Minibinder replacements against a glutathione transferase from Hypsibius exemplaris

A loop histidine, with a glycine before it and a phenylalanine after it, marks one end of the binding site on this glutathione transferase from Hypsibius exemplaris. The rest of the site takes in two helical tyrosines, a proline and the target's N-terminal stretch. The binder is a helical protein of 67 residues. Every structure and effect described here is a model's prediction, and none has been tested by experiment.

Target sequence: MPSSQPNYNYKLTYFDARGAAELSRFILAYAGVPYQDIRVPRDQWAALKPKTLFRQLPFLEIDGRPFGQSVAFARLLAKKYNLAGATDEEQAHVDAIIDYQKDMTQAIRKWHMEKDEAVKATLQEEYFRTTAPEHLDVLQSHLKGHFFASSGVTFADFAIAIFLGNMLRRNAAALDKHAALKEHLERVNSLPGIKEWIARRPETEN

Starting binder: MSPLRKKALDIFDRIFEDVRRVFGPQSPKFLRFRGLIAKVYNAPEEEMPEVIRQLEEHEAELEEAKR

Predicted complex (target, then binder):
């Protein structure tokens, strides 16, 4: 008989969206670890908000113990399931990719949150013509063969695949000049556990 | 993808869920198996027969454990 493993009761609470929760969902799907995927209706958020650690979603509960800040608890999960990097130095490189993904997301937020549709369209066109290719060049230069870590798959690969998938939803041509990143996205989305999660997850705008 | 890499990937994908379920997501057997994905994609072509042998060894261990 295999050794007994701890069975944690995971509850992940977010809106009905991929958003900041999807990285943890990919980690748990790839690890094959069951969890409760709690999706809070928007009209119930105001009542819940003051009860959360950081007045924010998502949050994670492990056997009732609460964790806030999505990347922080995604890293906790990645460490539990050997998806954070094989050595201290590799973990630092993995974390750098995570942080760079957040930088790239901030560049998108500068136009994505714009309410005037004509201004948004102008800023979006500028972003995809100038900023996005530069960011993608840097990102692609960090691939270690087919993944972002020499040891294999880490949660950095999941974070990047989620980011690139969202980028393609906004601009289907965004990766036309970055074949290695397009291949990486397809590779991660085809991994066992993740492929099945993508097929069954709710269809959402974000 | 070369024919040997495609064969390796096909084995990995086919048995992944069973290896995880039977041995557990934190077990040494599953973690060694899961780590092979890096070699499936990144190992030099001349090493691919050995990668396939290791995958087939995991498959044999899986079938033994299922009895």
């Amino acid at each position: 008989m295999p050794s007994s493993q701890p069975n944690y009761n995971y509850k992940l609470t977010y809106f009905d969206a991929r958003g900041a929760a999807e990285l943890s969902r990919f980690i748990l799907a790839y690890a094959g670890v069951p969890y409760q995927d709690i999706r809070v209706p928007r009209d119930q958020w105001a009542a819940l908000k003051p009860k959360t650690l950081f007045r924010q979603l998502p949050f994670l509960e492990i056997d009732g113990r609460p964790f806030g800040q999505s990347v922080a608890f995604a890293r906790l999960l990645a460490k539990k399931y050997n998806l954070a990097g094989a050595t201290d130095e590799e973990q630092a490189h993995v974390d750098a990719i995570i942080d760079y993904q957040k930088d790239m997301t901030q560049a998108i937020r500068k136009w994505h949150m714009e309410k005037d549709e004509a201004v948004k369209a102008t800023l979006q066109e500028e972003y995809f013509r100038t900023t996005a290719p530069e960011h993608l060049d840097v990102l692609q230069s960090h691939l270690k063969g087919h993944f972002f870590a020499s040891s294999g798959v880490t949660f950095a690969d999941f974070a990047i695949a989620i980011f690139l998938g969202n980028m393609l939803r906004r601009n289907a041509a965004a990766l036309d000049k970055h074949a290695a990143l397009k291949e990486h996205l397809e590779r991660v989305n085809s991994l066992p556990g993740i492929k099945e999660w993508i097929a069954r997850r709710p269809e959402t705008e974000n | 993808m070369s024919p040997l890499r495609k064969k390796a990937l096909d084995i990995f994908d086919r048995i992944f869920e069973d290896v995880r379920r039977v041995f557990g997501p934190q077990s040494p057997k599953f973690l060694r198996f899961r780590g092979l994905i890096a070699k499936v994609y990144n190992a030099p072509e001349e090493e691919m027969p050995e990668v396939i042998r290791q995958l087939e060894e995991h498959e044999a261990e899986l079938e033994e454990a299922k009895r």

At the start, the binder's first helix lays F12 and F16 against target P192, and the following loop reaches target K80 and Y81 through Q26. The second helix runs from target N82 to target H146, where binder Y41 and N42 sit. Replacements are always in the binder, and each trial is built on and compared with the reference, the best design so far.

Trial 1 is D13N+L31Y+M48I, and the short version is that binding is likely better. In the second helix, binder L31 only rests against target N82, whereas tyrosine also reaches target Y81 and hydrogen bonds to the backbone of target K80. In the first helix, N13 settles against target P192, which the aspartate only grazed. Position 48 has no steady contact either way, and binder N42 gains a further hydrogen bond to target H146. The tyrosine's length and hydroxyl offer a plausible explanation, though the replacements cannot be credited separately. This variant becomes the reference.

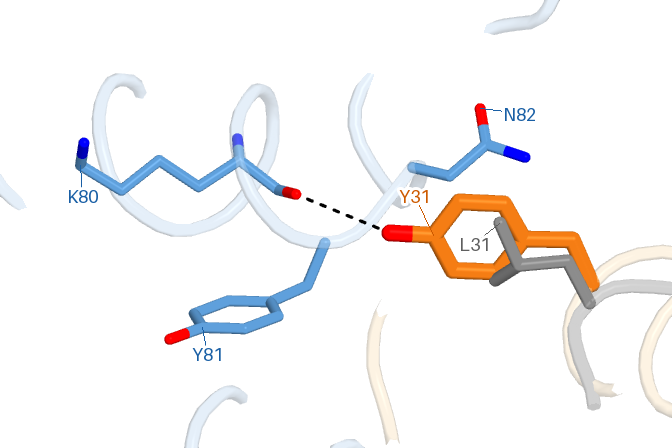
L31Y beside target K80, Y81 and N82, with the old side chain in gray, the new one in orange and target residues in blue. Only one of the repeated predictions is pictured each time, with dashes for its possible hydrogen bonds; some don't hold up in repeat predictions, and the text doesn't count them.

Trial 2 is G35Y, which would seem to leave predicted affinity lower. Binder G35, in the second helix, has no steady target contact, and with tyrosine there the model cannot place the binder reliably. A large ring may lack room where there was no side chain at all. The reference stays.

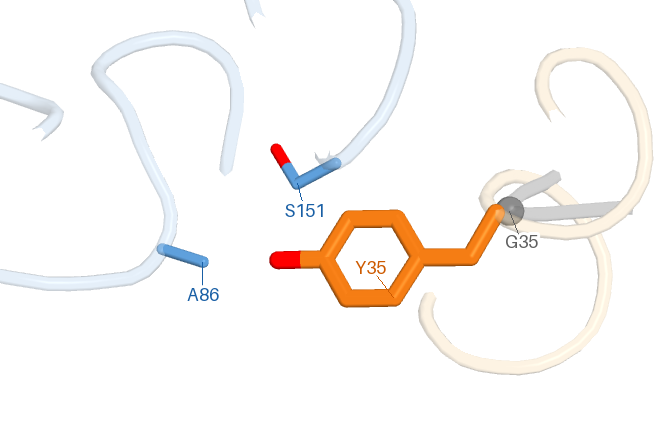
G35Y with target A86 and S151.

Trial 3 is Q26I+Y31L+Y41P, and predicted binding deteriorates sharply against the reference. No dependable complex emerges, so only the old contacts can be read. Isoleucine cannot make the side-chain hydrogen bond from binder Q26 to the target K80 backbone, and leucine gives up the one from binder Y31. Proline removes the ring lying against target H146, F147 and R187, and may also distort the second helix. Any of these could contribute, and none is kept.

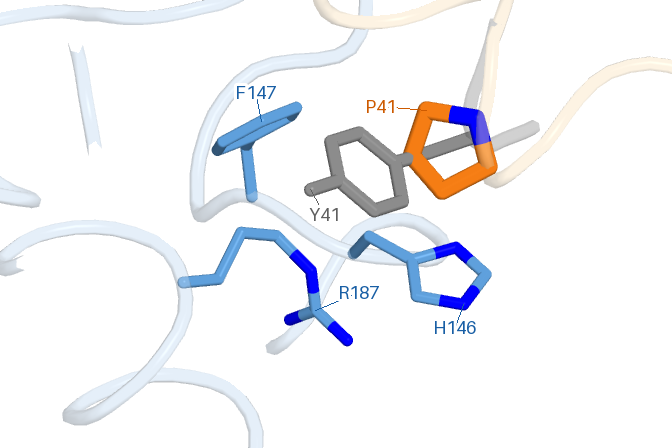
Y41P laid onto the earlier design's pose, with target H146, F147 and R187.

Trial 4, F12M+Y31R, leaves the modelled hold on the target much looser. Binder F12 covers target P192, and aromatic rings generally sit well on proline; methionine is hydrophobic but has no flat face. Arginine replaces the binder Y31 ring with a flexible positive charge near target K80, itself a basic residue. The binder's position becomes uncertain, so both explanations remain guesses. The pair is dropped.

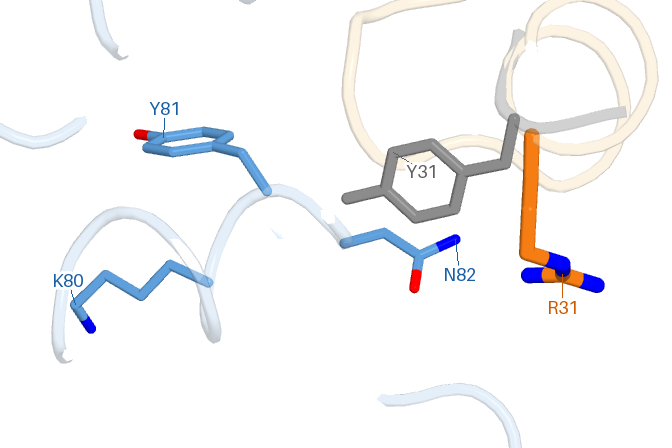
Y31R laid onto the earlier design's pose, with target K80, Y81 and N82.

In trial 5, with R20W+Q26M, predicted binding goes down a long way. Binder R20, in the first helix, lies against target G32, where a rigid indole may be hard to fit. Methionine roughly matches the length of binder Q26 but lacks the amide that bonds to the target K80 backbone. The model finds no convincing arrangement, and the reference is unchanged.

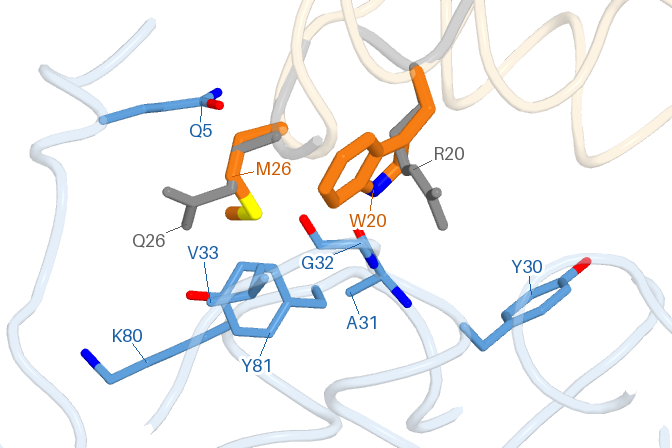
Q26M and R20W laid onto the earlier design's pose, with target Q5, Y30, A31, G32, V33, K80 and Y81.

Trial 6, F16S+R20M+F30V, gives a binder that is likely far looser than the reference. Binder F16 spans target Y30 and P192, a surface that serine is too small to cover. Methionine removes the charge beside target G32, and valine shrinks binder F30, which only brushes target Y30 and A31 but may support the binder's own fold. With no trustworthy complex to inspect, lost hydrophobic packing is only an inference. These replacements are discarded.

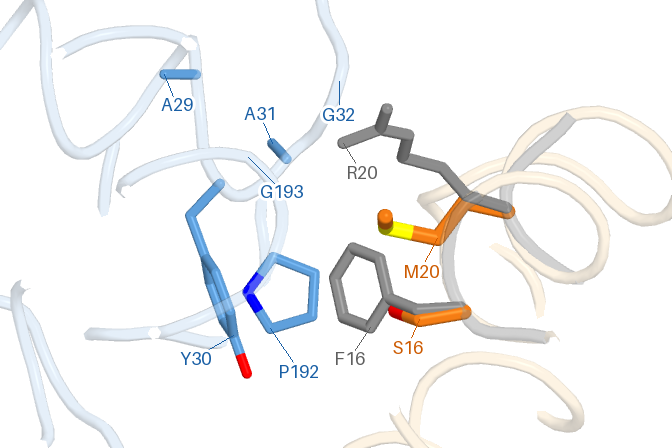
R20M and F16S laid onto the earlier design's pose, with target A29, Y30, A31, G32, P192 and G193.

Trial 7 is R20Q+N42D, and in short, binding is likely much better. Where binder R20 simply lay against target G32, glutamine also touches target A31 and hydrogen bonds to the backbone of target Y30 and A31. Binder D42 keeps the asparagine's hydrogen bonds to target H146 and its backbone, and fits against target G145 and H146. A carboxylate is a strong acceptor, which may suit a histidine and an exposed backbone NH. Elsewhere, binder I37 gains contact with target F147, while binder Y41 loses its backbone hydrogen bond to target H146. The trial does not separate the two replacements, and both enter the reference.

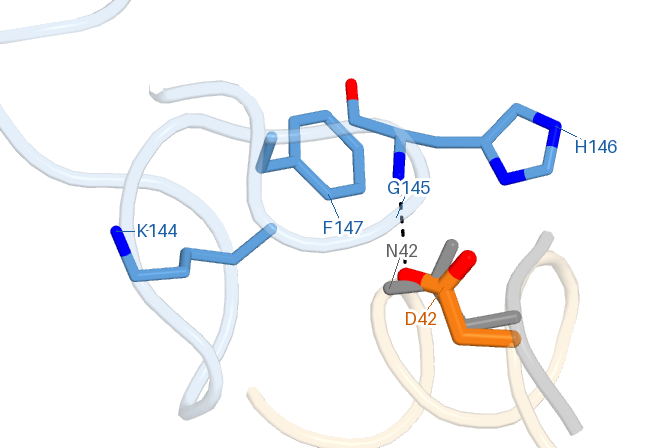
N42D with target K144, G145, H146 and F147.

Trial 8 is R34Q, which appears to leave predicted affinity higher. Binder R34, in the second helix, lies against target Y30 and L83 and hydrogen bonds to the backbone of target Y81 and N82. Glutamine trades all of this for a hydrogen bond to target Y30. Binder P25 shifts from target V33 toward A31, and binder Q20 loses touch with target G32. A list of contacts would not anticipate this gain; perhaps the long, charged arginine is costly to bury here. Q34 is carried forward.

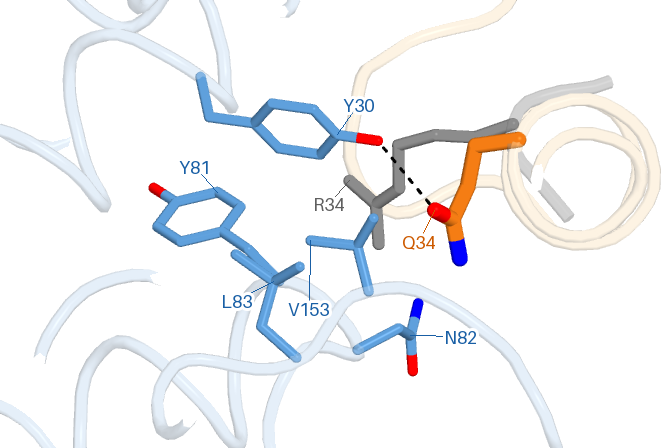
R34Q with target Y30, Y81, N82, L83 and V153.

Trial 9 is Y41K, and modelled binding falls far below that of the reference. The binder Y41 ring rests against target H146, F147 and R187, whose flat groups all make good partners for an aromatic face. Lysine offers a thin chain and brings a positive charge toward the target arginine. The complex is no longer reliably predicted, and because this replacement comes alone, it marks position 41 as sensitive. Tyrosine stays.

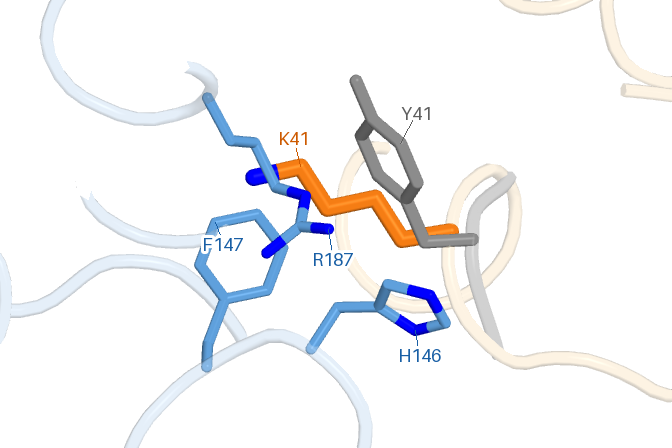
Y41K laid onto the earlier design's pose, with target H146, F147 and R187.

Trial 10, F23Y+G35A+I37V, leaves the predicted grip much looser. Binder position 23 remains in faint contact with target Q5, as does position 35 with target S151. The clearest change is at binder 37, where isoleucine sits against target F147 and the shorter valine only skims target F147, V153 and L191. New contacts from binder P25, Q34 and A38 to target V33, Y30 and F147, respectively, do not compensate. A poorly filled hydrophobic patch may contribute, but the contacts do not explain so large a loss. The reference stands.

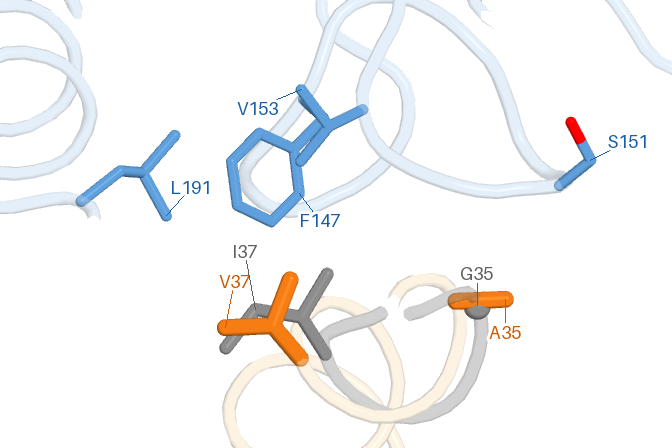
I37V and G35A with target F147, S151, V153 and L191.

In trial 11, with F16Y+Q20Y+F23Q, computed binding drops steeply. All three lie in the first helix. Binder position 16 gains a hydroxyl where phenylalanine meets target Y30 and P192, and position 20 swaps an amide bonded to the target backbone for a bulky ring. Position 23 loses a ring that only grazes target S3 and Q5. Crowding around target Y30 and A31 is possible, but the binder's placement is too uncertain to tell. Nothing is retained.

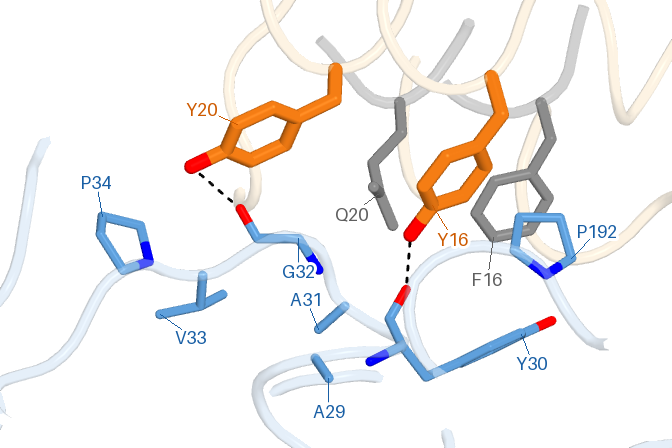
Q20Y and F16Y with target A29, Y30, A31, G32, V33, P34 and P192.

Trial 12, G24P+P25A+I37V, yields a binder that is probably far looser than the reference. Binder G24 and P25 form the turn after the first helix, with the glycine near target S3 and Q5 and the proline against target A31 and Y81. Glycine permits backbone angles that proline cannot adopt, so the turn may be reshaped, and valine again shortens the reach toward target F147. No reliable complex is available to check this, and the variant is set aside.

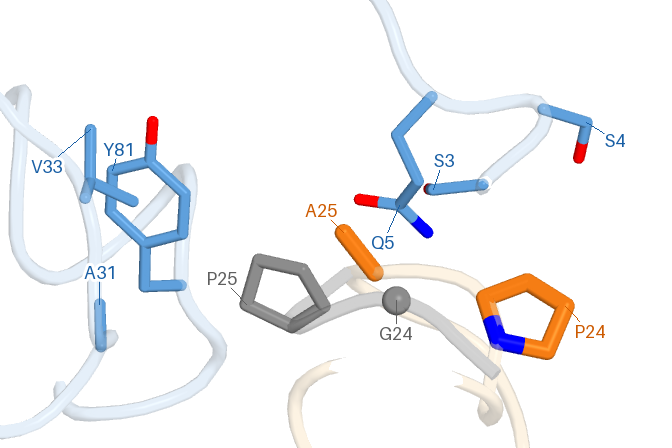
P25A and G24P laid onto the earlier design's pose, with target S3, S4, Q5, A31, V33 and Y81.

Trial 13 is Q20R, and the short account is likely better binding. Glutamine hydrogen bonds to the backbone of target Y30 and A31; arginine bonds to that of target A29 and Y30 and lies along target A31 and G32. Carbonyls exposed at the end of a helix are natural partners for a positive hydrogen-bond donor. This restores the starting residue, now with bonds it did not make at first, and suggests that the gain in trial 7 owed more to N42D than to R20Q. The variant becomes the reference.

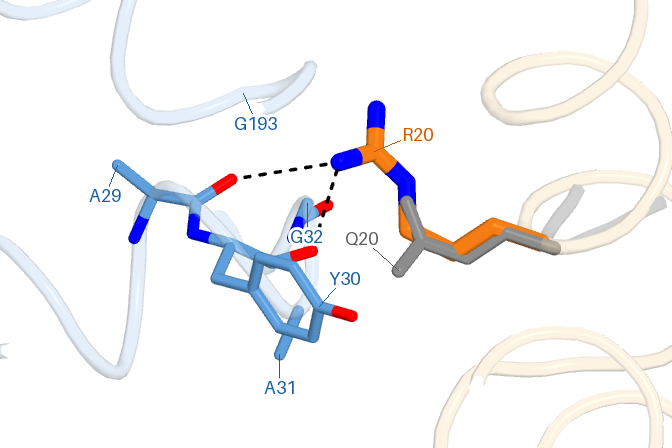
Q20R with target A29, Y30, A31, G32 and G193.

Trial 14 is R20M, which looks to leave predicted affinity lower. Methionine keeps the contact with target A31 and G32 but cannot make the hydrogen bonds to the target A29 and Y30 backbone. The polar tip of binder R20 therefore seems to matter beyond the packing of its chain. Arginine is kept.

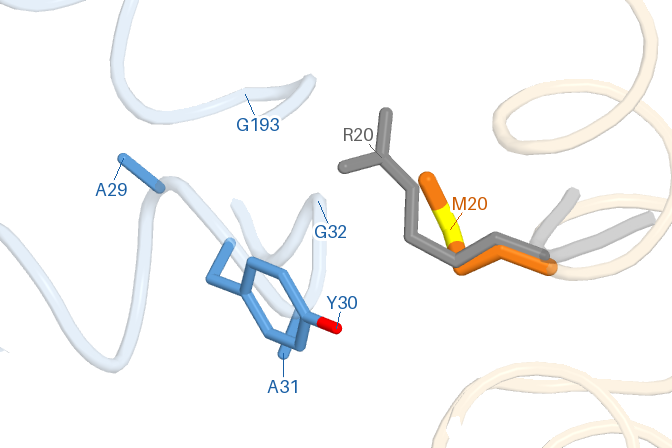
R20M with target A29, Y30, A31, G32 and G193.

Trial 15 is Q26H+D42E+A65P, and predicted binding worsens greatly against the reference. Histidine is stiffer than binder Q26, which fits between target Q5 and Y81 and bonds to the target K80 backbone. Glutamate keeps the charge of binder D42 but may overshoot target H146. Proline could disturb the end of the third helix, where binder A65 only brushes target M1. The model cannot settle on a placement, the causes stay entangled, and all three are dropped.

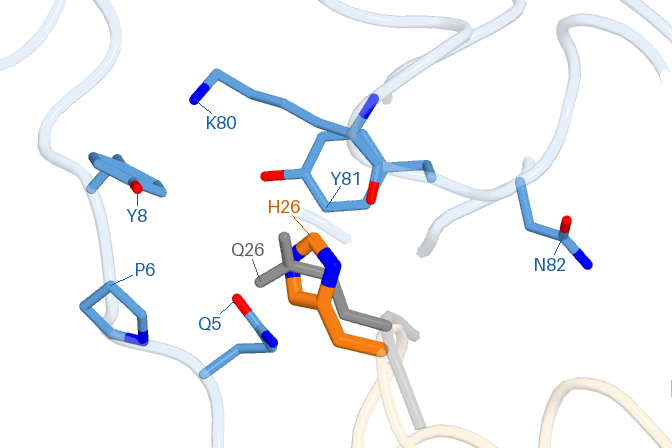
Q26H with target Q5, P6, Y8, K80, Y81 and N82.

Trial 16, F12Q+A38G+D42T, leaves the computed hold far looser. Glutamine takes the binder's aromatic cover off target P192, and threonine removes the carboxylate that bonds to target H146. Binder A38 only lightly meets target F147 and S150 to G152, but glycine may soften the second helix. Again there is no dependable complex from which to apportion the loss, and the reference remains.

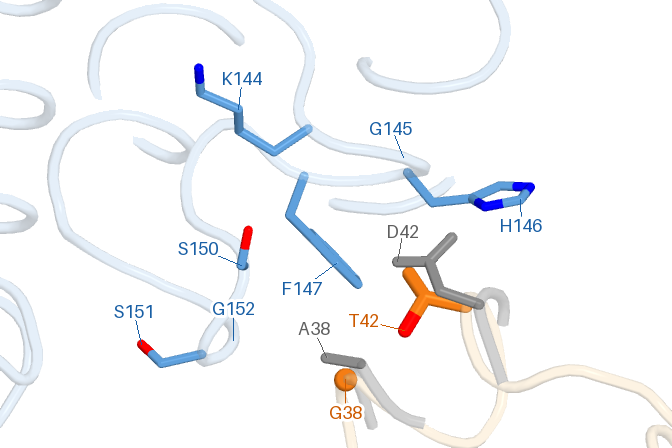
D42T and A38G laid onto the earlier design's pose, with target K144, G145, H146, F147, S150, S151 and G152.

In trial 17, with Q34A, predicted binding stays about where it is. Alanine loses the hydrogen bond to target Y30 and hardly reaches it, while binder F30 comes into contact with that tyrosine. Either the bond is worth little or the new packing offsets it. The gain in trial 8 may thus have come mostly from removing arginine. The reference keeps Q34.

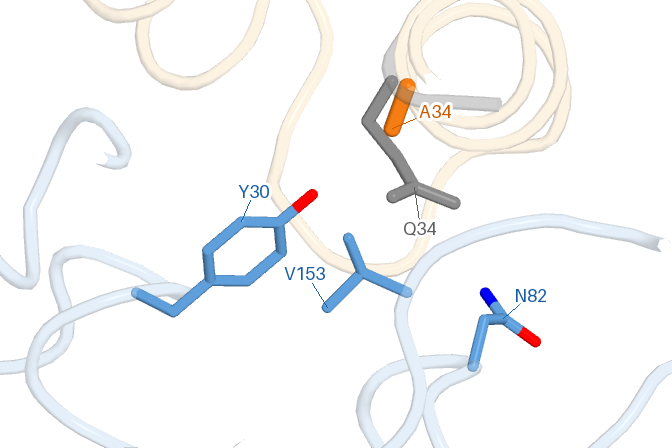
Q34A with target Y30, N82 and V153.

Trial 18, F23R+Y41H, gives a binder that is likely looser than the reference. Binder R23 grazes target S3 and Q5 as the phenylalanine did. Binder H41 still meets target H146, F147 and R187, and binder Q26 gains a backbone hydrogen bond to target N82, so the contacts do not explain the decline. The smaller ring may cover its patch less well, or the binder may miss F23 internally. Neither replacement is kept.

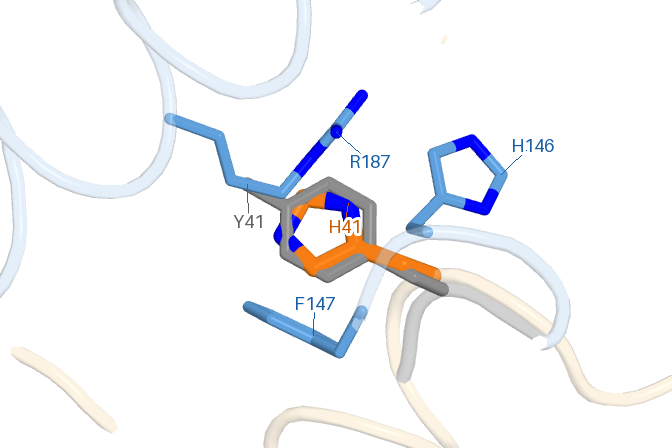
Y41H with target H146, F147 and R187.

The best design overall is the reference from trial 13, which carries D13N+L31Y+R34Q+N42D+M48I relative to the start. It is predicted to bind far better than the starting binder, and its interface is modelled with confidence.

Final binder: MSPLRKKALDIFNRIFEDVRRVFGPQSPKFYRFQGLIAKVYDAPEEEIPEVIRQLEEHEAELEEAKR

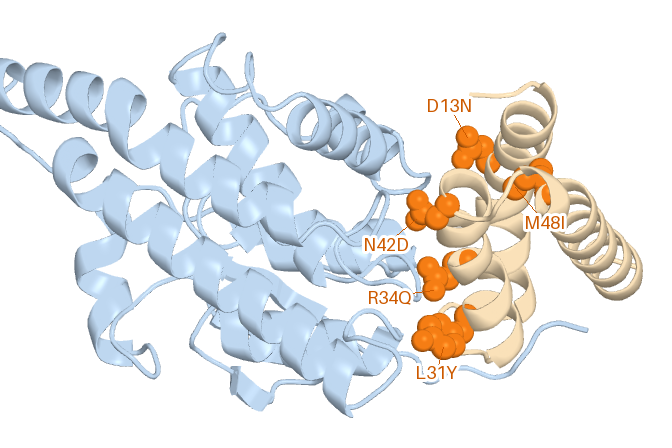
The whole final complex, with the target in pale blue, the binder in pale orange and side chains that differ from the start as orange spheres.

For this target, the predictions favor a large aromatic at binder position 41, against target H146, F147 and R187, and next to it a short acceptor, D42, bonding to the target histidine and its backbone. At binder position 20 they favor arginine over glutamine or methionine, reaching the backbone of target A29 and Y30. At binder position 34 they favor a smaller neutral residue over arginine, with glutamine and alanine about equal.

The remaining preferences rest on combined replacements and are less certain. Binder F12 and F16 cover target P192, with N13 alongside, and F16 also meets target Y30. Binder I37 supplies hydrophobic bulk at target F147. The binder's G24 and P25 turn leads into Q26, whose amide bonds to the target K80 backbone, while binder Y31 ends up touching only target N82. The predictions argue most directly against lysine at 41, tyrosine at 35, arginine at 34 and methionine at 20. More tentatively, they discourage bulky rings at 20, loss of the phenylalanines at 12 and 16, shortening of I37, changes to Q26 or D42, and new prolines in the helices or the turn.